# Fitting a nanobody to a strand-rich site

A binding site built largely from β-strands poses a mixed chemical problem. Exposed backbone groups need hydrogen-bond partners, greasy side chains favor burial, and the charged residues beside them are costly to strip of water. The target here was such a surface, on a carboxypeptidase regulatory-like domain-containing protein from Micrococcaceae. All structures were computed, and each binding change reflects a model's assessment of the interface rather than a measurement.

Target sequence: MISGPEDVTMAVWGANGPIEIGANLTVRVGALSRRGESLVGRTVRVVESGGKEVARGALGEEAWPGTALLWTTIVVPVPSEPGLHSWEAHVDASTLAFSIAAVPVPAHALRVLMINTTNLENTPLPGVHVRAGHYAATTDETGRAELSVPKGTHTLHAWKQGYGRVATTMEVHADVEISLATEVLADKDPQYVREHWL

Starting nanobody: QVQLVESGGGLVQAGGSLRLSCAASGSIIKYGIVGWYRQAPGKQRELVAAIYNGDKTKYADSVKGRFTLSRDNAKNTVYLQMNSLKPEDTAVYYCNVNVSRNYWGQGTQVTVSS

Computed backbone of the complex, before any changes:
Amino acid sequence: MISGPEDVTMAVWGANGPIEIGANLTVRVGALSRRGESLVGRTVRVVESGGKEVARGALGEEAWPGTALLWTTIVVPVPSEPGLHSWEAHVDASTLAFSIAAVPVPAHALRVLMINTTNLENTPLPGVHVRAGHYAATTDETGRAELSVPKGTHTLHAWKQGYGRVATTMEVHADVEISLATEVLADKDPQYVREHWL
Amino acid sequence: QVQLVESGGGLVQAGGSLRLSCAASGSIIKYGIVGWYRQAPGKQRELVAAIYNGDKTKYADSVKGRFTLSRDNAKNTVYLQMNSLKPEDTAVYYCNVNVSRNYWGQGTQVTVSS
Repeated sequence: MISGPEDVTMAVWGANGPIEIGANLTVRVGALSRRGESLVGRTVRVVESGGKEVARGALGEEAWPGTALLWTTIVVPVPSEPGLHSWEAHVDASTLAFSIAAVPVPAHALRVLMINTTNLENTPLPGVHVRAGHYAATTDETGRAELSVPKGTHTLHAWKQGYGRVATTMEVHADVEISLATEVLADKDPQYVREHWL
Repeated sequence: QVQLVESGGGLVQAGGSLRLSCAASGSIIKYGIVGWYRQAPGKQRELVAAIYNGDKTKYADSVKGRFTLSRDNAKNTVYLQMNSLKPEDTAVYYCNVNVSRNYWGQGTQVTVSS
């Protein structure tokens, strides 16, 4: 007997946090019949965004402690495209969406030298926060920071309290070395402040 | 081993022009802070002009309006166009690229006669 879409209550857990492409993700799928029917051994399918089944399992005989959900473990491949994916778990006609955050594997060093160019001094600038997406580092006493980033296009941001913000876009195909300059913000210069706001 | 090779220096009369070139043997111009320094006899080396991120240029006050700095990333080359030259511009001019360390050329002499 196949249950209708509202006859099964579902839960999915273990799909937490970003996971690197090329890995597998272990999730758990739990289900409970609202009509009191036994769901023991009932098929659980995991379906990707395009409707293709990527994994399946069968509900076990024991409920998850503290619940009435029969459950099973499903191992799914991480999607190969970076970003947030909405997949579905299916038990009979019931479905439950869940999210997978797929992230690229960092493969290359991005080495940054920050230079303070105030008064044309061109001196190393420590304490600068450097970021490419969620990859981040802070410059050391020699003005240097290193990020480990995946291949591809990155926008590198650099900022420090009291200094002009810097952004540059770059393609990373191998390890990269880059120097960026900033200077102390001019006090009482509204035009400078407006021009450097992002 | 990356090398910087300057060219275009020489002797010129006051009011004249010169164009300095600096060719890099590696792809360090694109992501580096690039520019020119000069050193007159008995003086400290001083910054003349530099190109920073976003092709922002800065010039020493003594050369503003007379010198123009540019780069060609495809040719790994930096140029300094020097117009309205004065005797006080006489110096050895050094190409500089700072990308993870400072790279320096060997220098090119510019002499401006009265």

Numbering runs sequentially along each chain, not by an antibody convention. In the starting model, the nanobody's three binding loops (CDR1, CDR2 and CDR3) gathered around the target strand from Val176 to Ala181, while its Leu47 and Lys58 rested against target Leu120. Each round tested one binder substitution against the working design, the best sequence up to that point.

## Round 1: Y52H

When introduced into CDR2, Y52H impaired predicted binding. Tyr52 had packed against target Thr117 and Ala181 and hydrogen-bonded to Asn122. Histidine kept only the Ala181 contact, probably because its smaller ring could not span the same distance. New contacts elsewhere, including a bond from binder Tyr37 to target Asn122, did not compensate.

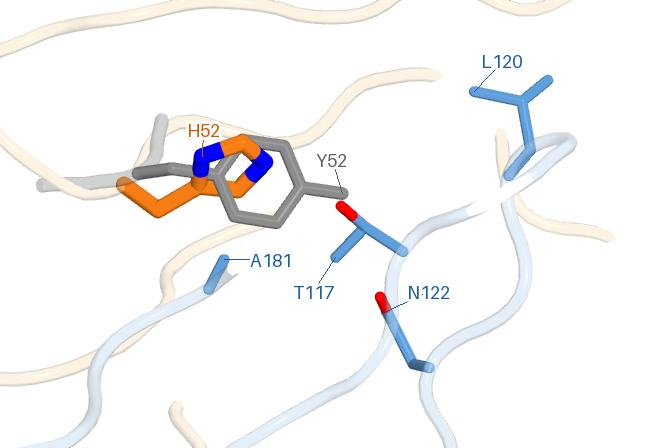
Y52H near target Thr117, Asn122 and Ala181, with the old side chain gray, the new one orange and target residues blue. Here and below, any dashes link polar atoms that lie close in one sampled model; the text counts only contacts that most of the models share.

## Round 2: V99T

The V99T substitution in CDR3 spared predicted affinity. Val99 had packed on target Glu177 and made a backbone hydrogen bond to Ser179. The similarly shaped threonine kept the packing, hydrogen-bonded to Glu177 and paired with the Ile178 backbone. Binder Arg101 gained a salt bridge to Glu177 while Ser100 lost contacts there, suggesting an even trade. Valine stayed.

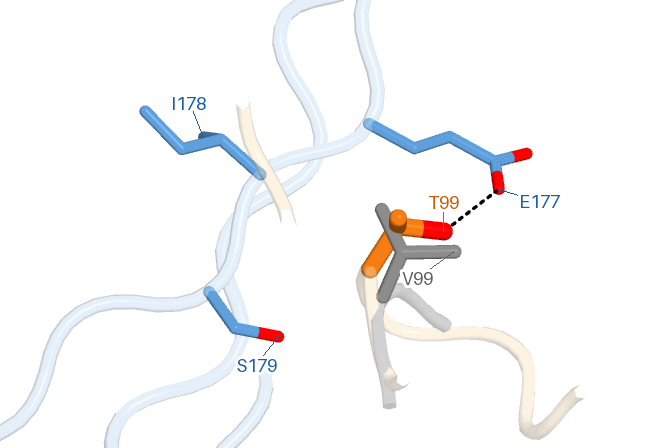
V99T beside target Glu177, Ile178 and Ser179.

## Round 3: Y52N

In the Y52N variant, the binder's modelled hold was far weaker. No reliable pose emerged, so the new contacts could not be read. Asparagine can hydrogen-bond, but it lacks the reach and broad face that tyrosine had offered target Thr117, Asn122 and Ala181.

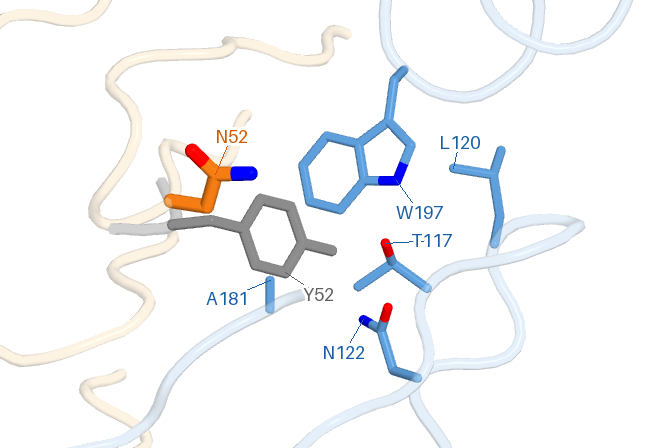
Y52N with target Thr117, Asn122 and Ala181.

## Round 4: N53F

The predicted consequence of N53F was a loss of binding. In CDR2, Asn53 had packed on target Leu180 and hydrogen-bonded to the Ala181 backbone. A phenyl ring cannot supply that bond and may have been too bulky, although the model gave no dependable pose to check.

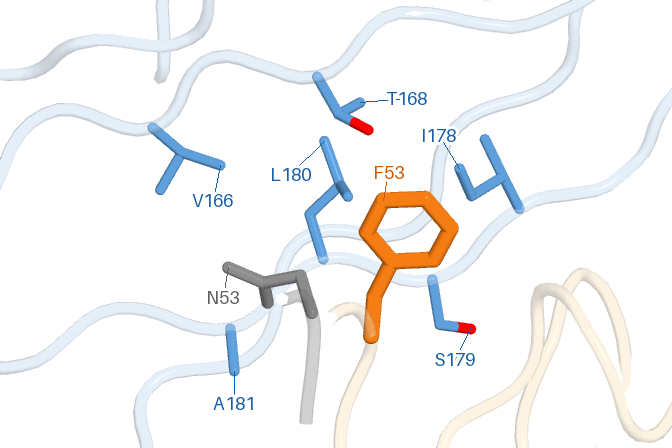
N53F near target Leu180 and Ala181.

## Round 5: V99I

With V99I, computed binding held steady. Isoleucine retained valine's packing on target Glu177 and reached Ile178, but the backbone bond to Ser179 disappeared. The changes apparently balanced, and valine was kept.

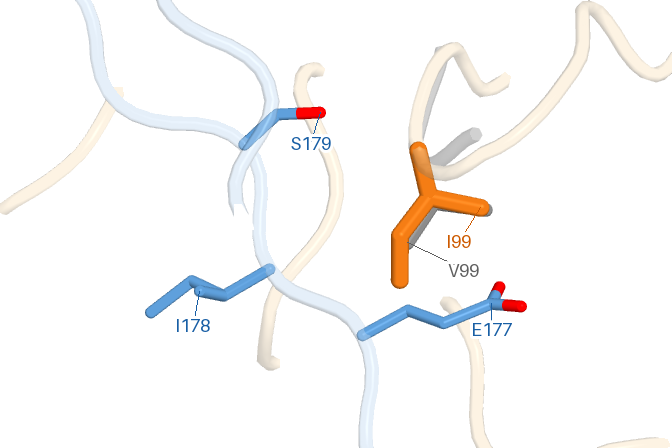
V99I alongside target Glu177, Ile178 and Ser179.

## Round 6: Y52L

For predicted binding, Y52L was harmful. Like histidine, leucine touched target Ala181 but gave up Thr117 and Asn122, and binder Tyr37 again picked up the Asn122 bond. A greasy side chain alone seemed unable to replace a long ring with a polar tip.

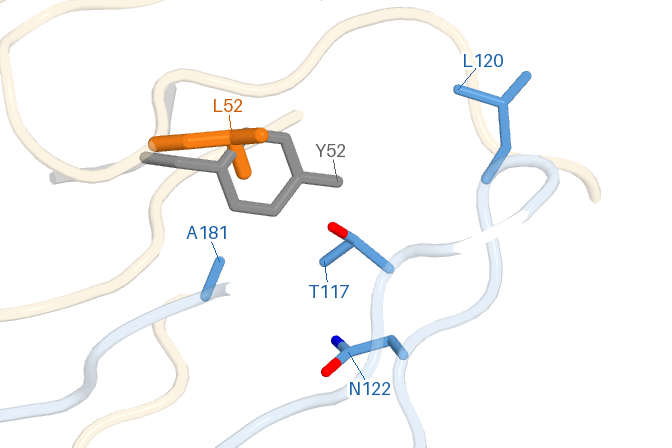
Y52L among target Thr117, Asn122 and Ala181.

## Round 7: N53K

Introducing N53K severely impaired predicted binding and left the pose uncertain. Lysine can donate hydrogen bonds, but it is longer than asparagine and would bring a charge near target Leu180. Together with the phenylalanine result, this suggested that a compact, neutral donor suited the Ala181 backbone.

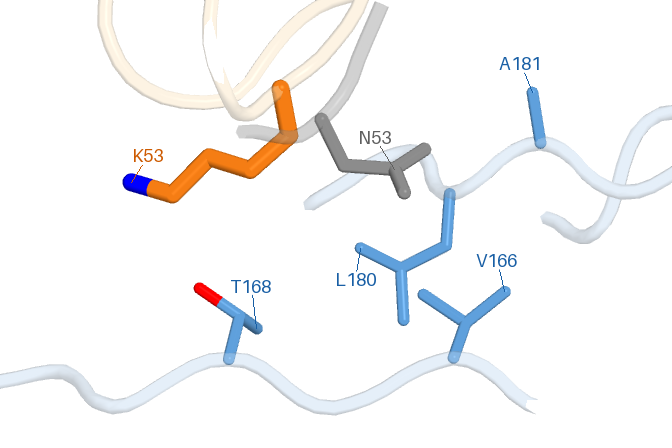
N53K close to target Leu180 and Ala181.

## Round 8: V99L

The V99L substitution boosted predicted affinity and entered the working design. Leucine exchanged valine's backbone bond to target Ser179 for packing on Ile178, while still lying against Glu177. Isoleucine had done the same without benefit, so the contacts alone did not explain the gain. Leucine branches farther from the backbone, which may have allowed a better fit.

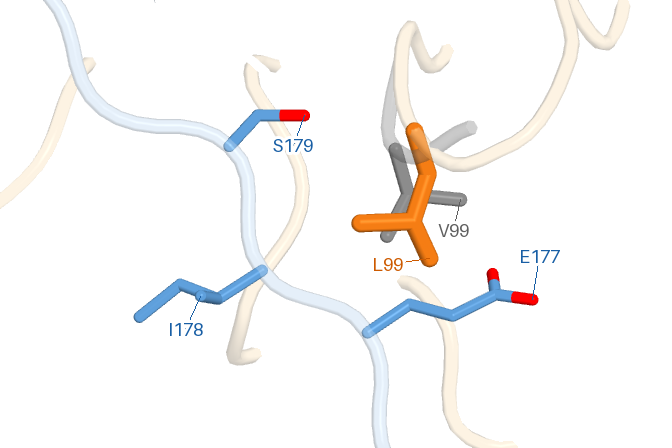
V99L next to target Glu177, Ile178 and Ser179.

## Round 9: N98R

In the N98R variant, the modelled hold was stronger, and arginine joined Leu99 in the working design. Asn98 in CDR3 had offered just a backbone hydrogen bond to target Ser179. Arginine preserved it, packed on Leu113 and bonded to the Asn122 backbone, although binder Ser100 stopped packing on Glu177. Its long hydrocarbon stem and polar tip plausibly served the greasy and polar parts of the site together.

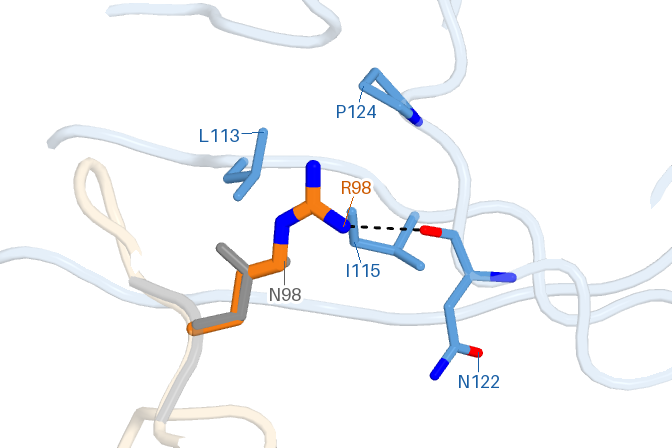
N98R with target Leu113, Ile115, Asn122 and Pro124.

## Round 10: Y31E

Y31E brought a loss in computed binding. In CDR1, Tyr31 had covered a hydrophobic patch formed by target Met170, Val176 and Ile178. Glutamate kept the backbone pairing with Ser179 but packed only on Ile178. Reduced coverage and a charge beside nonpolar groups were the likely costs.

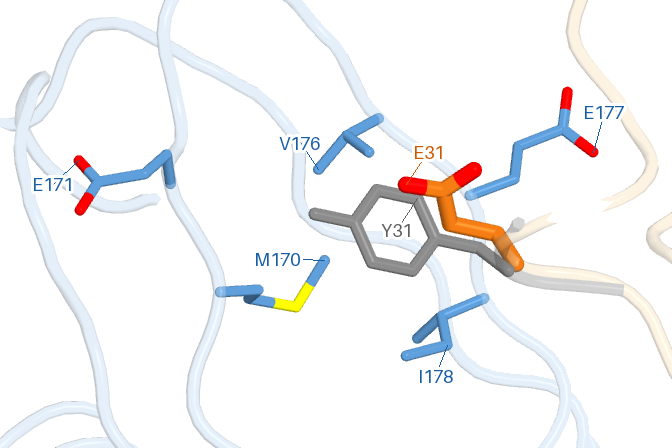
Y31E at target Met170, Val176 and Ile178.

## Round 11: L99I

With L99I, predicted binding became looser. Both isomers packed on target Glu177 and Ile178, but with isoleucine, binder Ser100 lost its backbone bond to Glu177. Added contacts from binder Ile33 and Ser100 did not make up the difference. Branching close to the backbone may have shifted the loop.

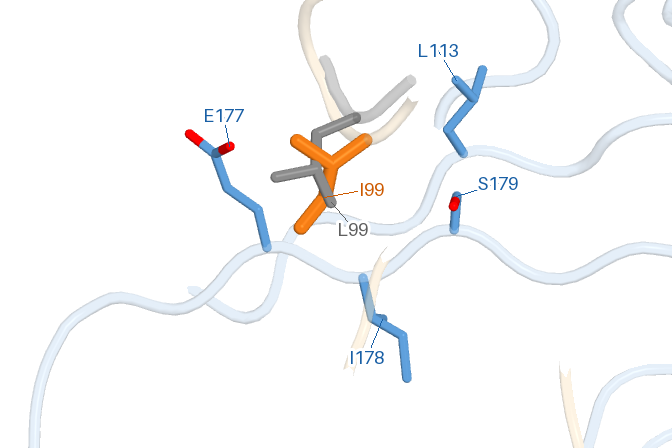
L99I against target Glu177, Ile178 and Ser179.

## Round 12: L99N

L99N was very harmful to predicted binding. Asparagine still touched target Glu177 but no longer packed on Ile178, and binder Ser100 again lost its backbone bond to Glu177. Threonine had earlier been tolerated here, so polarity alone was an unlikely cause. Unlike threonine, asparagine gained no hydrogen bond in return.

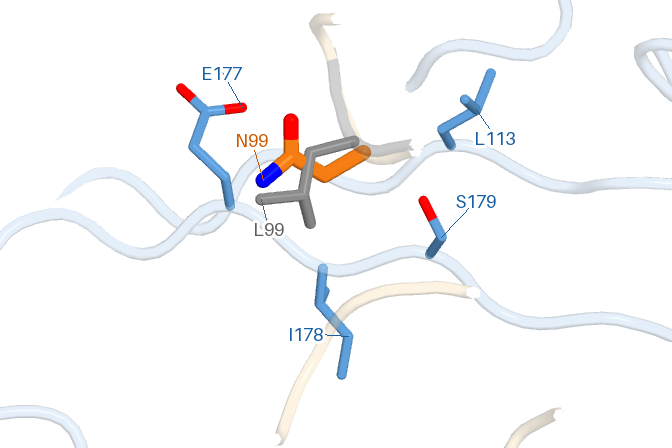
L99N facing target Glu177, Ile178 and Ser179.

## Round 13: S100T

When introduced into CDR3, S100T had essentially no effect on predicted binding. Threonine reproduced serine's backbone bonds to target Arg144 and Glu177 and its side-chain bond to Glu177. The shared hydroxyl probably explained the tolerance, while extra packing on Glu177 brought no clear benefit. Serine remained.

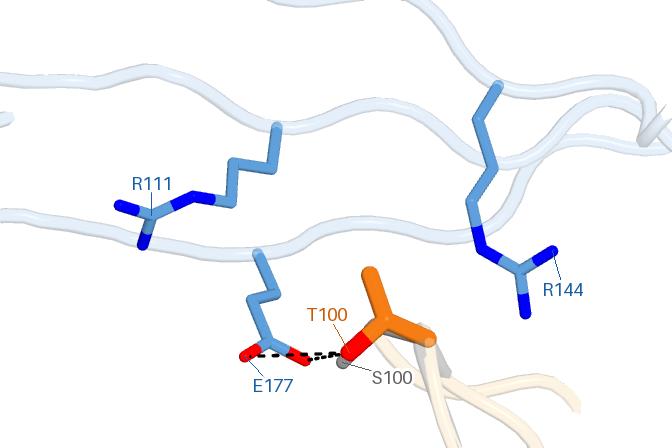
S100T near target Arg144 and Glu177.

## Round 14: Y52T

The Y52T substitution badly compromised predicted affinity. The binder adopted a different pose, in which threonine merely grazed target Glu183 and tyrosine's contacts with Thr117, Asn122 and Ala181 were gone. A hydroxyl on so short a side chain apparently could not stand in for one at the end of a ring.

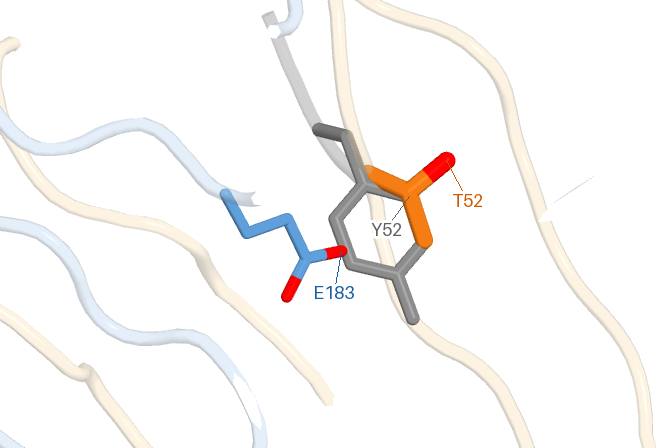
Y52T and target Glu183, with the old binder laid onto the new pose.

## Round 15: G32R

In the G32R variant, the computed hold was stronger, and the substitution was carried forward. Gly32 in CDR1 had scarcely reached target Ser179, whereas arginine hydrogen-bonded to the Glu177 backbone. Binder Ile33 gained a backbone bond to Ser179 and packing on Leu180, although Tyr31 let go of Val176. The benefit seemed to come from closer engagement of the strand, since no salt bridge appeared.

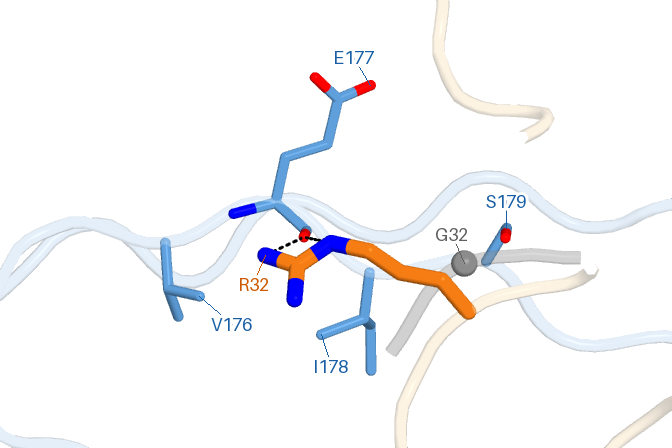
G32R along the target strand from Val176 to Ser179.

## Round 16: Y31L

Y31L caused a large loss of predicted binding. Tyrosine had packed on target Met170 and Ile178 and paired with the Ser179 backbone, but leucine made no lasting contact. Despite some new contacts elsewhere, binder Arg32 and Ile33 lost their bonds to the strand, and Leu99 left Glu177. As with glutamate, removing the ring was costly, suggesting that its shape mattered beyond hydrophobicity.

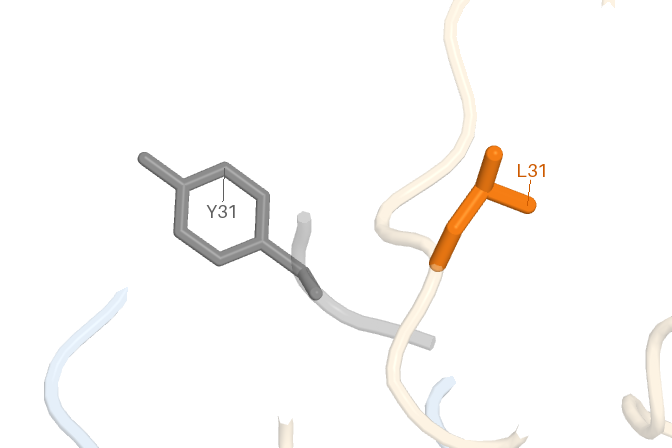
Y31L, with the old binder laid onto the new pose and no target residue close enough to be drawn.

## The final design and what the site favors

The best design combined G32R/N98R/L99 changes, written against the start as G32R/N98R/V99L. Its interface was modelled with confidence, and its predicted binding was far better than that of the starting nanobody.

Final nanobody: QVQLVESGGGLVQAGGSLRLSCAASGSIIKYRIVGWYRQAPGKQRELVAAIYNGDKTKYADSVKGRFTLSRDNAKNTVYLQMNSLKPEDTAVYYCNVRLSRNYWGQGTQVTVSS

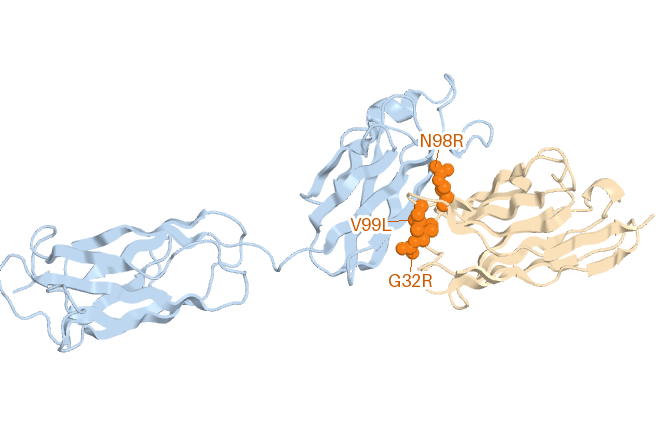
The final complex, with the target pale blue, the binder pale orange and side chains that differ from the start as orange spheres.

The predictions favored a binder that hydrogen-bonds along the target strand from Glu177 to Ala181 and covers the nonpolar surface around it. Binder position 31 preferred tyrosine over target Met170 and Ile178, and position 52 preferred tyrosine spanning Thr117, Asn122 and Ala181. Position 53 favored the compact amide of asparagine.

Long hydrogen-bond donors suited binder positions 32 and 98, where arginines reached the target backbone at Glu177 and Asn122, with Arg98 also packing on Leu113 and Ile115. Leucine did best at position 99, and either small hydroxyl residue served at 100. Binder Ile33, Leu47 and Lys58, the last forming a salt bridge with target Glu183, also contributed contacts but were never varied.

The changes to avoid, by these predictions, were smaller side chains in place of either tyrosine, bulk or positive charge at position 53, and asparagine or a β-branched residue in place of Leu99.